User: The target is a DUF1330 domain-containing protein from Pseudomonadota.

Target sequence: MGTTEYSREALEAVAETLAEEGPVYMINMVRYRAEADYGEERDLPACSGREAYFERYAPAFAKVAQGEDYSVFFVGNVRGMLASENGESWDDVVIVRYSAFSALRRILESEAYKSEAAPHRGAALADWRFIATTSPFTAG

Starting nanobody, numbered sequentially along its chain: DVQLQASGGGSVQAGGSLRLSCVASQNGVEFLFMGWYRQVPGSQRERVALIILDDTTYAGSVEGRFTISRDNAKNSIYLQMNNLKPEDSAVYYCRAVNRNDYWGQGTQVTVSS

Folding the sequences together gives this model.
Amino acid sequence: MGTTEYSREALEAVAETLAEEGPVYMINMVRYRAEADYGEERDLPACSGREAYFERYAPAFAKVAQGEDYSVFFVGNVRGMLASENGESWDDVVIVRYSAFSALRRILESEAYKSEAAPHRGAALADWRFIATTSPFTAG
Amino acid sequence: DVQLQASGGGSVQAGGSLRLSCVASQNGVEFLFMGWYRQVPGSQRERVALIILDDTTYAGSVEGRFTISRDNAKNSIYLQMNNLKPEDSAVYYCRAVNRNDYWGQGTQVTVSS
Repeated sequence: MGTTEYSREALEAVAETLAEEGPVYMINMVRYRAEADYGEERDLPACSGREAYFERYAPAFAKVAQGEDYSVFFVGNVRGMLASENGESWDDVVIVRYSAFSALRRILESEAYKSEAAPHRGAALADWRFIATTSPFTAG
Repeated sequence: DVQLQASGGGSVQAGGSLRLSCVASQNGVEFLFMGWYRQVPGSQRERVALIILDDTTYAGSVEGRFTISRDNAKNSIYLQMNNLKPEDSAVYYCRAVNRNDYWGQGTQVTVSS
């Protein structure tokens, strides 16, 4: 059973536990649908879930997030699961660095994200883990 | 800011080959995906080929005939088009997407029967 929506309660809890505004590294583990599924709401050309994620969701996200301080920290194609539960699989890992958790929150809670970006994520993904982390280590 | 420069179009007889090039103006810029699209006047722009991370995907009409590739040292992507058909005639645009959505200016491909 897959999860393609984040929890608002978890979002609030993470916001409360983080100290001052500092960088947050959001880890996305994603598994794509074979075919993107918009239901009957959208009249868009057929494509794979992965195509929808990169060709539709990513540009929509970038447009909505214009003005926020974020960067793609890591994108990796999963080549194998060396330790996993039976049947567990992931396609890509995407790590996005935000200058502060509040930057992510403003994006996710905006009407533009909900109307213009979120539908593409929902159509693209069969499963999703959305994990907030912080690090005392300097990358690079 | 990044600018994409497309080139390599031209006229060719059916069955011929062309190689399109797209050069990005800045070094060291990472993209989530890059690709080629084409458009015939009066129609919507259609996907031809994409590179998403390490994977490529093609429109069914060009699979087996076209090959997309990347040369990071030259900040370039290419589209090798073999066994061209009159229905491949279009303006071909390259695209690269990261935080921004960049489009090249297009290059005309004309295939005569």

Reply: Every structure and binding effect discussed here is computed, and none is measured.

User: Evaluate V97I in the nanobody: better binder, worse binder, or equivalent?

Reply: Worse, by prediction. In CDR3, Val97 only grazes the target's Pro59, whereas isoleucine rests against it. The binder's Leu32, Arg47 and Leu50 also gain contacts, but its Thr57 loses its hydrogen bond and packing with the target's Glu51. That loss may outweigh the gains. The starting design remains the incumbent.

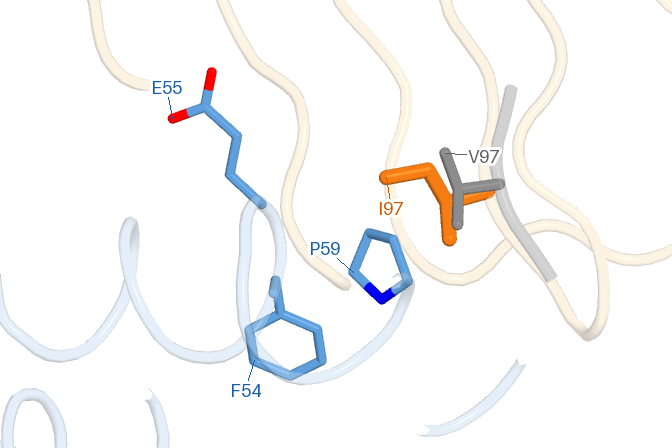
V97I near the target's Phe54, Glu55 and Pro59, with the old side chain gray, the new one orange and target residues blue. Throughout, dashed lines are the polar contacts of just the one model drawn; some don't hold up in repeat predictions, and the text doesn't count them.

User: Suppose someone swaps in R99K. Would that be an upgrade for binding?

Reply: No, the prediction is more of a wash. Arg99 in CDR3 hydrogen-bonds to the backbone of the target's Glu68 and Tyr70 and lies against Tyr70. Lysine keeps the Tyr70 interactions, so the bond to Glu68 seems dispensable. The incumbent stays.

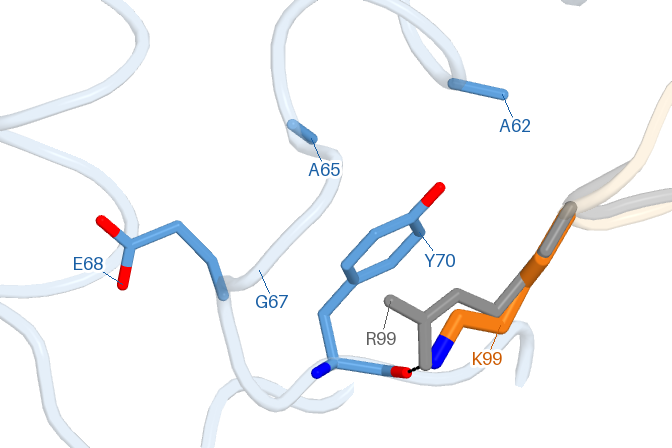
R99K with the target's Glu68 and Tyr70.

User: How would you describe the impact of D54E on binding?

Reply: Negligible, the predictions suggest. Asp54 in CDR2 has no stable contact, while the longer glutamate reaches a salt bridge with the target's Arg79. Exposed charge pairs often gain little over contact with water, which may apply here. The swap is not kept.

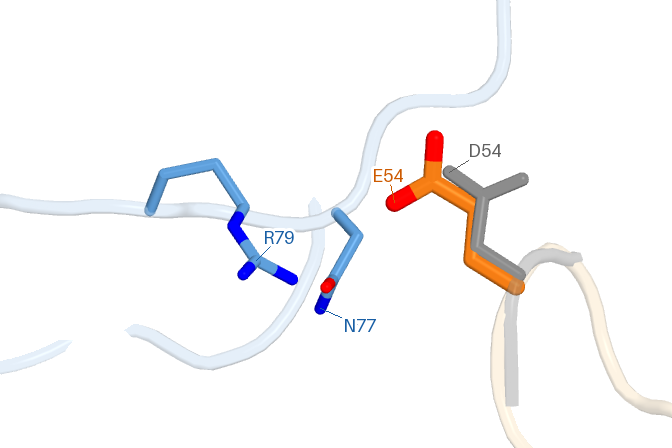
D54E with the target's Asn77 and Arg79.

User: State whether F33D, L50H, T57R and D101W together are favourable or unfavourable for binding.

Reply: Strongly unfavourable, as computed. This candidate cannot be placed reliably on the target, so only the old contacts are known. The binder's Phe33 sits against the target's Phe54 and Glu55, and its Thr57 bonds to Glu51, while its Leu50 and Asp101 skim Glu55 and Pro59 respectively. Putting aspartate beside an acidic target residue could be costly, but no swap can be singled out, and all are dropped.

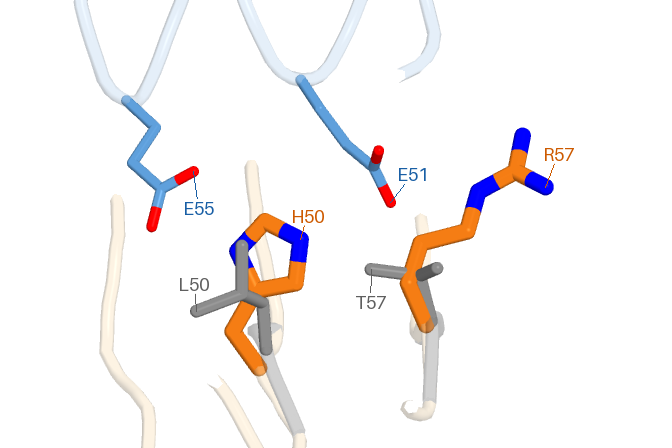
T57R and L50H laid onto the earlier design's pose, near the target's Glu51 and Glu55.

User: Is the F33Y variant a stronger binder?

Reply: No, it is predicted to be much weaker. Phe33 in CDR1 leans on the target's helix at Phe54 and Glu55, and with tyrosine there is no trustworthy arrangement of the complex. The added hydroxyl may lack room or a bonding partner, though there are no new contacts to confirm that. Phe33 stays.

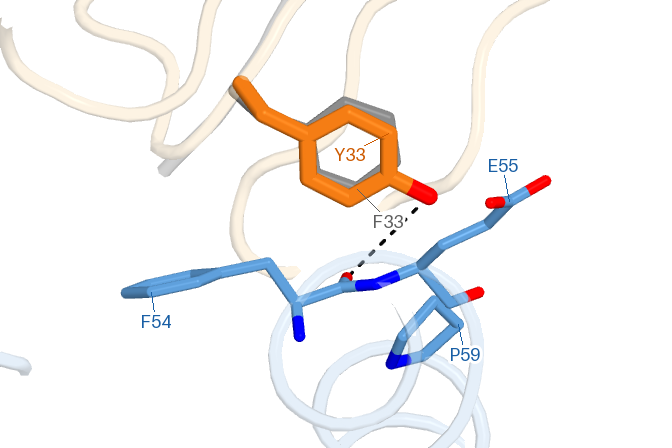
F33Y with the target's Phe54, Glu55 and Pro59.

User: Say what V97F does to the interaction with the target.

Reply: It is predicted to tighten it greatly. Where valine just brushes the target's Pro59, phenylalanine covers Ala58, Pro59 and Ala62. These small nonpolar helix residues plausibly offer a good bed for a broad ring.

The binder's Phe33 now also reaches Pro59, and its Leu50 settles against Glu55. Some contacts go: binder Leu32 with target Val72, binder Ile52 with target Arg50, and the salt bridge from binder Arg47 to Glu55. This candidate becomes the incumbent.

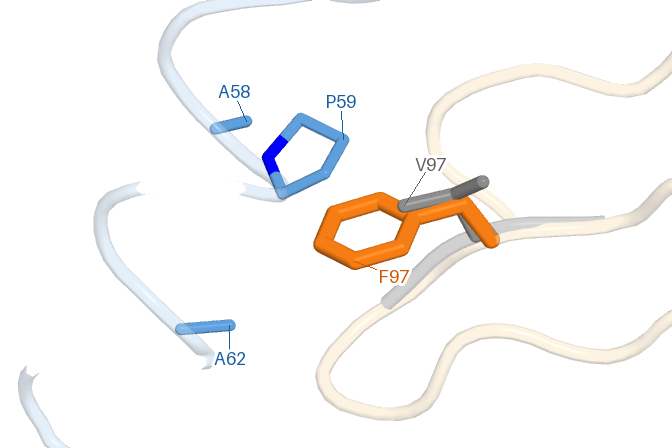
V97F with the target's Ala58, Pro59 and Ala62.

User: Evaluate M34Q, D54E, T56P and R99K together: better binder, worse binder, or equivalent?

Reply: A better binder, by prediction. Binder positions 34, 54 and 56 have no lasting target contact before or after. Lys99 keeps arginine's hold on the target's Tyr70 but not on Glu68, and the binder's Ile52 regains the target's Arg50.

These contacts do little to explain the gain. D54E and R99K each look neutral in the starting design, and the other swaps might influence loop shape, but none can take the credit. The whole set carries forward in the new incumbent.

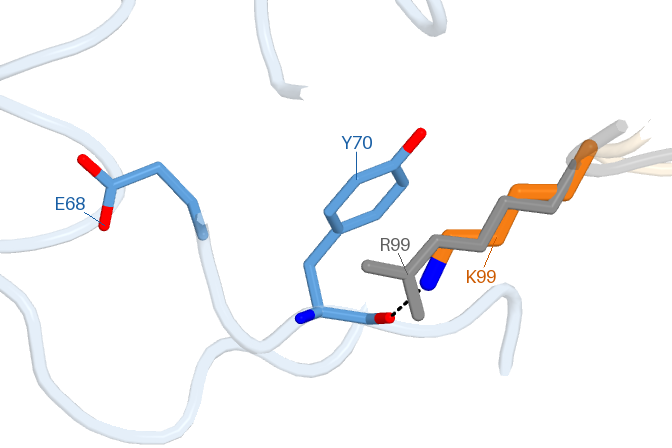
R99K with the target's Glu68 and Tyr70.

User: Suppose someone swaps in F97Q. Would that be an upgrade?

Reply: No, a predicted downgrade. Glutamine still meets the target's Pro59 but gives up Ala58 and Ala62. A slimmer, polar side chain probably covers this nonpolar patch less well than the ring does. The incumbent keeps Phe97.

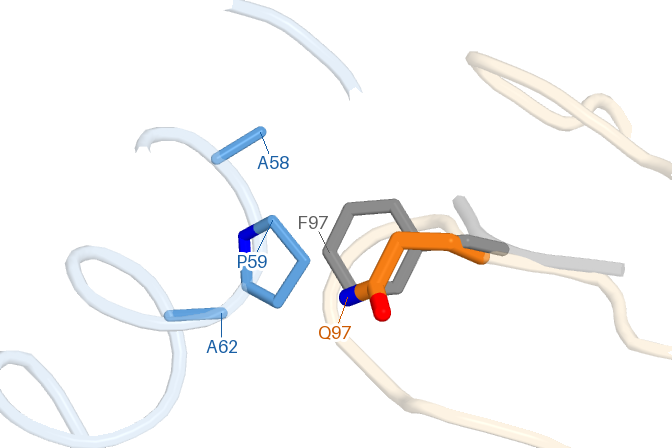
F97Q with the target's Ala58, Pro59 and Ala62.

User: How would you describe the impact of F33V?

Reply: Very negative, according to the prediction. Phe33 spans the target's Phe54, Glu55 and Pro59, whereas valine reaches only Phe54. The neighbouring binder residue Leu32 also loses Phe54, suggesting that the ring helps seat this part of CDR1. The swap is discarded.

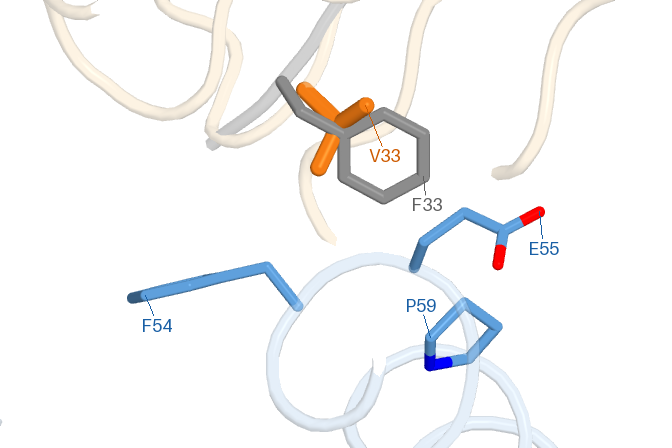
F33V with the target's Phe54, Glu55 and Pro59.

User: State whether L50R in the nanobody is favourable or unfavourable.

Reply: Unfavourable, as modelled. Leu50 in CDR2 rests on the target's Glu55. Arginine keeps that contact and forms salt bridges with Glu51 and Glu55, but the binder's Tyr37 loses its packing against Glu55, its Thr57 the hydrogen bond to Glu51, and its Arg95 a salt bridge to Glu55. The binder's Arg47 gains contact with the target's Cys47 yet sits near the like-charged Arg56.

The new arginine seems to compete for glutamates that already have partners. Leu50 stays.

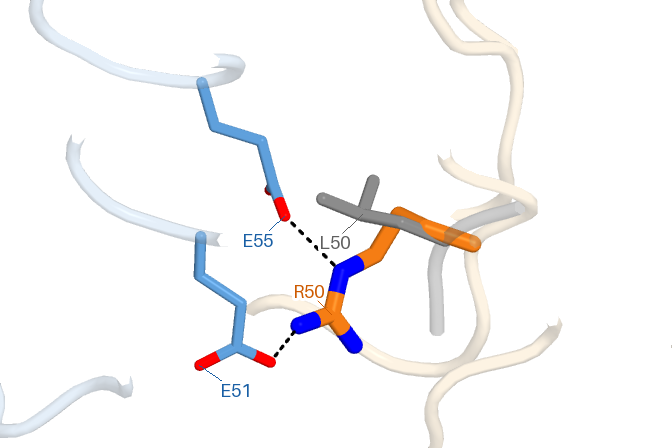
L50R with the target's Glu51 and Glu55.

User: Is the L53R variant a stronger binder?

Reply: No, it is expected to be weaker. Leu53 in CDR2 nestles against the target's Phe54 and Val75. Arginine keeps Val75, loses Phe54 and finds no salt bridge in return, so a nonpolar side chain appears to suit this spot better. The incumbent is unchanged.

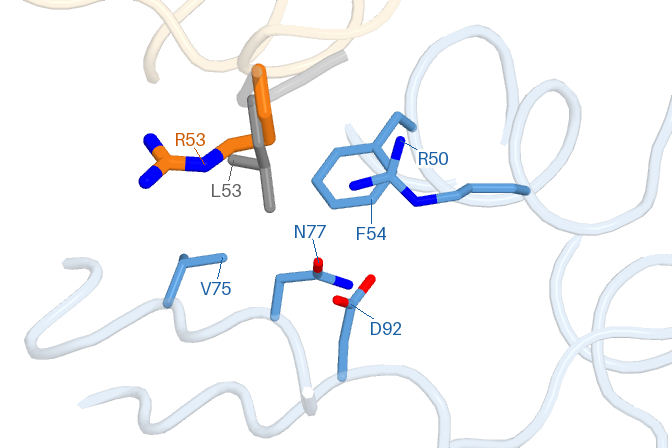
L53R with the target's Phe54 and Val75 among the surrounding residues.

User: Say what E54A, D55F, F97W and D101G together do to the interaction.

Reply: They are predicted to loosen it severely, leaving no dependable model of the complex. In the incumbent, Asp55 pairs with the target's Arg50 and Phe97 covers the patch around Pro59, while the binder's Glu54 and Asp101 make little or no contact. Losing the charge pair or crowding the patch with tryptophan might matter, but the effects cannot be separated. None is kept.

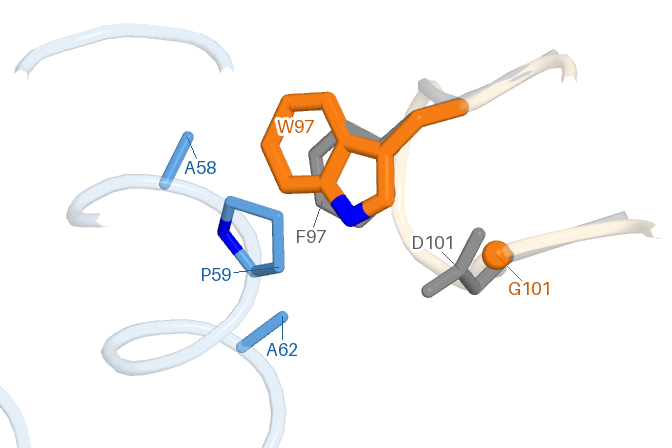
F97W and D101G laid onto the earlier design's pose, near the target's Ala58, Pro59 and Ala62.

User: Evaluate F33T, L53I, D55G and R95F together: better, worse, or equivalent?

Reply: Far worse, by prediction, with the binder's placement too uncertain to read new contacts. The swaps alter Phe33 and Leu53, which both touch the target's Phe54, and remove the charges that bridge binder Asp55 to target Arg50 and binder Arg95 to target Glu55. Any of these could contribute. The incumbent stands.

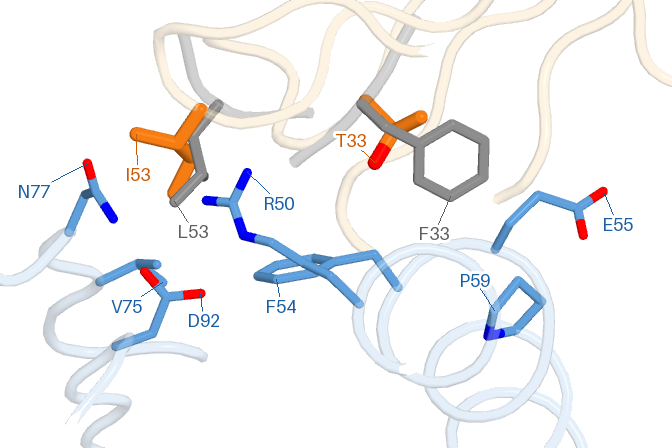
L53I and F33T laid onto the earlier design's pose, near the target's Phe54, Glu55, Pro59 and Val75.

User: Suppose someone swaps in F97V. Would that be an upgrade?

Reply: No, the prediction is a downgrade. Returning to valine leaves only a faint touch on the target's Pro59 and none on Ala58 or Ala62. The binder's Phe33 loses Pro59 too, which suggests that the ring at 97 also helps position it. Phe97 stays.

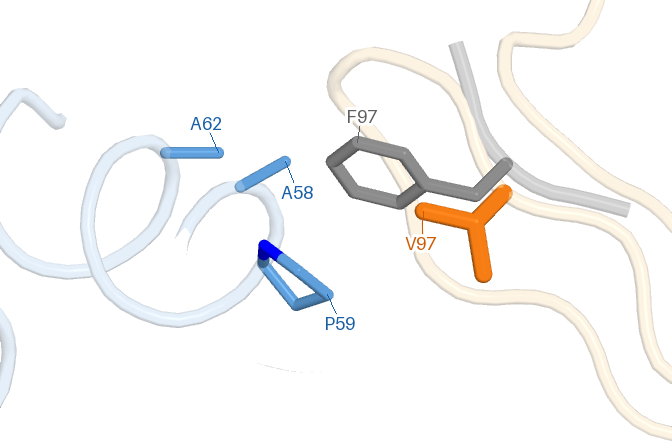
F97V with the target's Ala58, Pro59 and Ala62.

User: How would you describe the impact of E54Q?

Reply: Most likely negligible, as computed. The incumbent's Glu54 has no consistent partner, and glutamine adds a hydrogen bond to the target's Asn77. As with D54E, a new polar contact from this position seems to be worth little. Glu54 is retained.

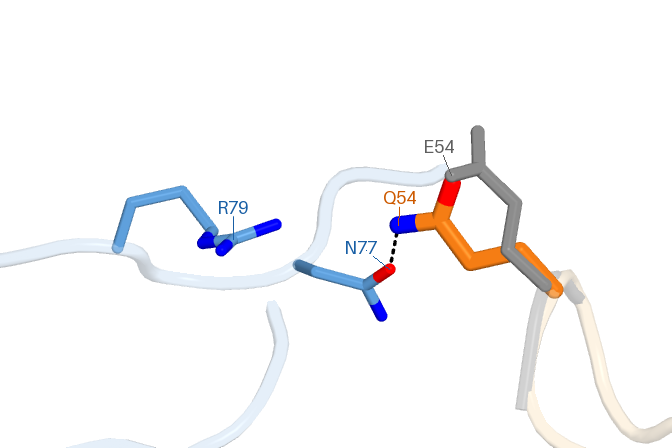
E54Q with the target's Asn77 and Arg79.

User: State whether F33I is favourable or unfavourable.

Reply: Unfavourable, by prediction. Isoleucine holds the target's Phe54 but misses Glu55 and Pro59. The binder's Leu32 also loses Phe54, and its Arg95 loses the salt bridge to Glu55. Being nonpolar is apparently not enough without the ring's shape and reach. The incumbent remains.

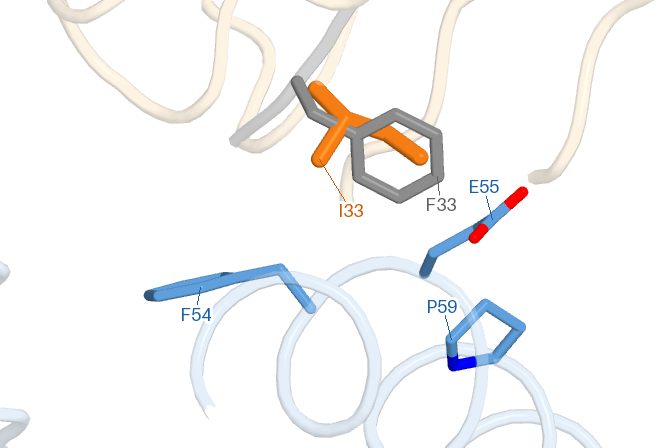
F33I with the target's Phe54, Glu55 and Pro59.

User: Is the R95A variant a stronger binder?

Reply: No, it is predicted to be far weaker. Arg95 in CDR3 forms a salt bridge with the target's Glu55, whereas alanine makes no sustained contact, and the binder's Leu32 slips off the target's Phe54. Arginine probably supplies both a charge partner and support for nearby packing, so it stays.

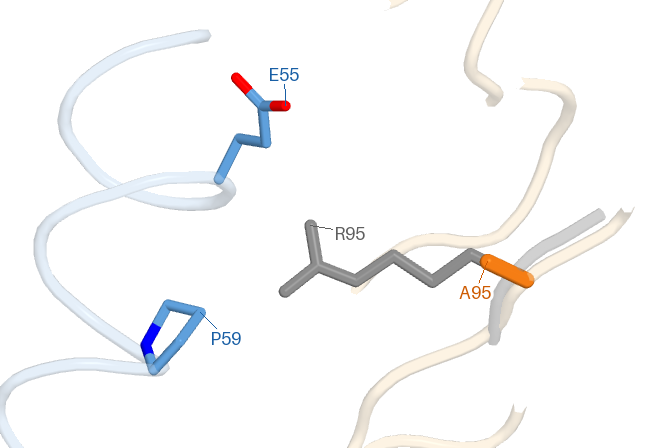
R95A with the target's Glu55 and Pro59.

User: Say what F33Y does to the interaction in the current incumbent.

Reply: It loosens it, as modelled. This time tyrosine can be placed, keeping the target's Phe54 and Glu55 but losing Pro59. The hydroxyl may nudge the ring out of position. The penalty is milder than in the starting design, but the incumbent keeps Phe33.

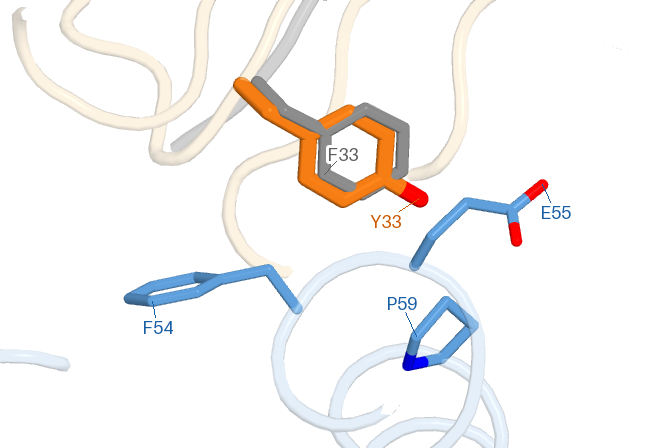
F33Y with the target's Phe54, Glu55 and Pro59.

User: Which design comes out best, and what does this target want from a binder?

Reply: The best carries M34Q, D54E, T56P, V97F and R99K. It is predicted to bind far better than the start, with a confidently modelled interface.

Final sequence: DVQLQASGGGSVQAGGSLRLSCVASQNGVEFLFQGWYRQVPGSQRERVALIILEDPTYAGSVEGRFTISRDNAKNSIYLQMNNLKPEDSAVYYCRAFNKNDYWGQGTQVTVSS

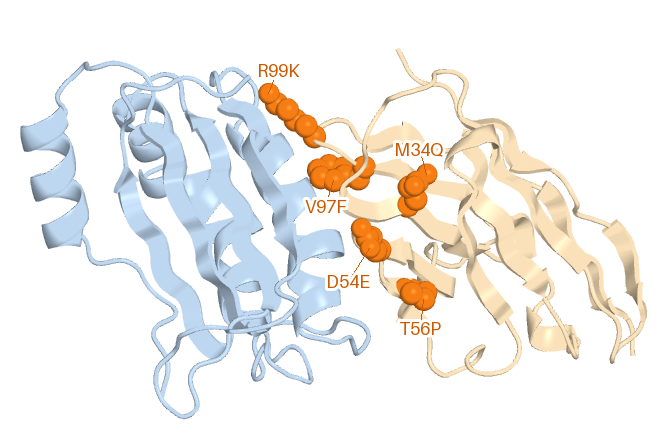
The whole final complex, with the target pale blue, the binder pale orange and side chains that differ from the start as orange spheres.

The predictions favour nonpolar cover for the target's helical face. Phenylalanine at binder position 97 spans Ala58, Pro59 and Ala62, and another at 33 spans Phe54, Glu55 and Pro59. The binder's Leu32, Ile52 and Leu53 gather around the target's Phe54.

They also favour keeping the established polar partners, most clearly binder Arg95 at the target's Glu55, which Tyr37 and Leu50 also contact. The binder's Arg47 and Thr57 meet Glu51, and its Asp55 meets the target's Arg50, though none of these is tested alone. Binder position 99 accepts arginine or lysine against Tyr70, and position 54 tolerates aspartate, glutamate or glutamine.

The predictions argue against valine, isoleucine or tyrosine at binder position 33, valine, isoleucine or glutamine at 97, arginine at 50 or 53, and alanine at 95. They give little reward for a new salt bridge in itself, especially one that displaces existing partners.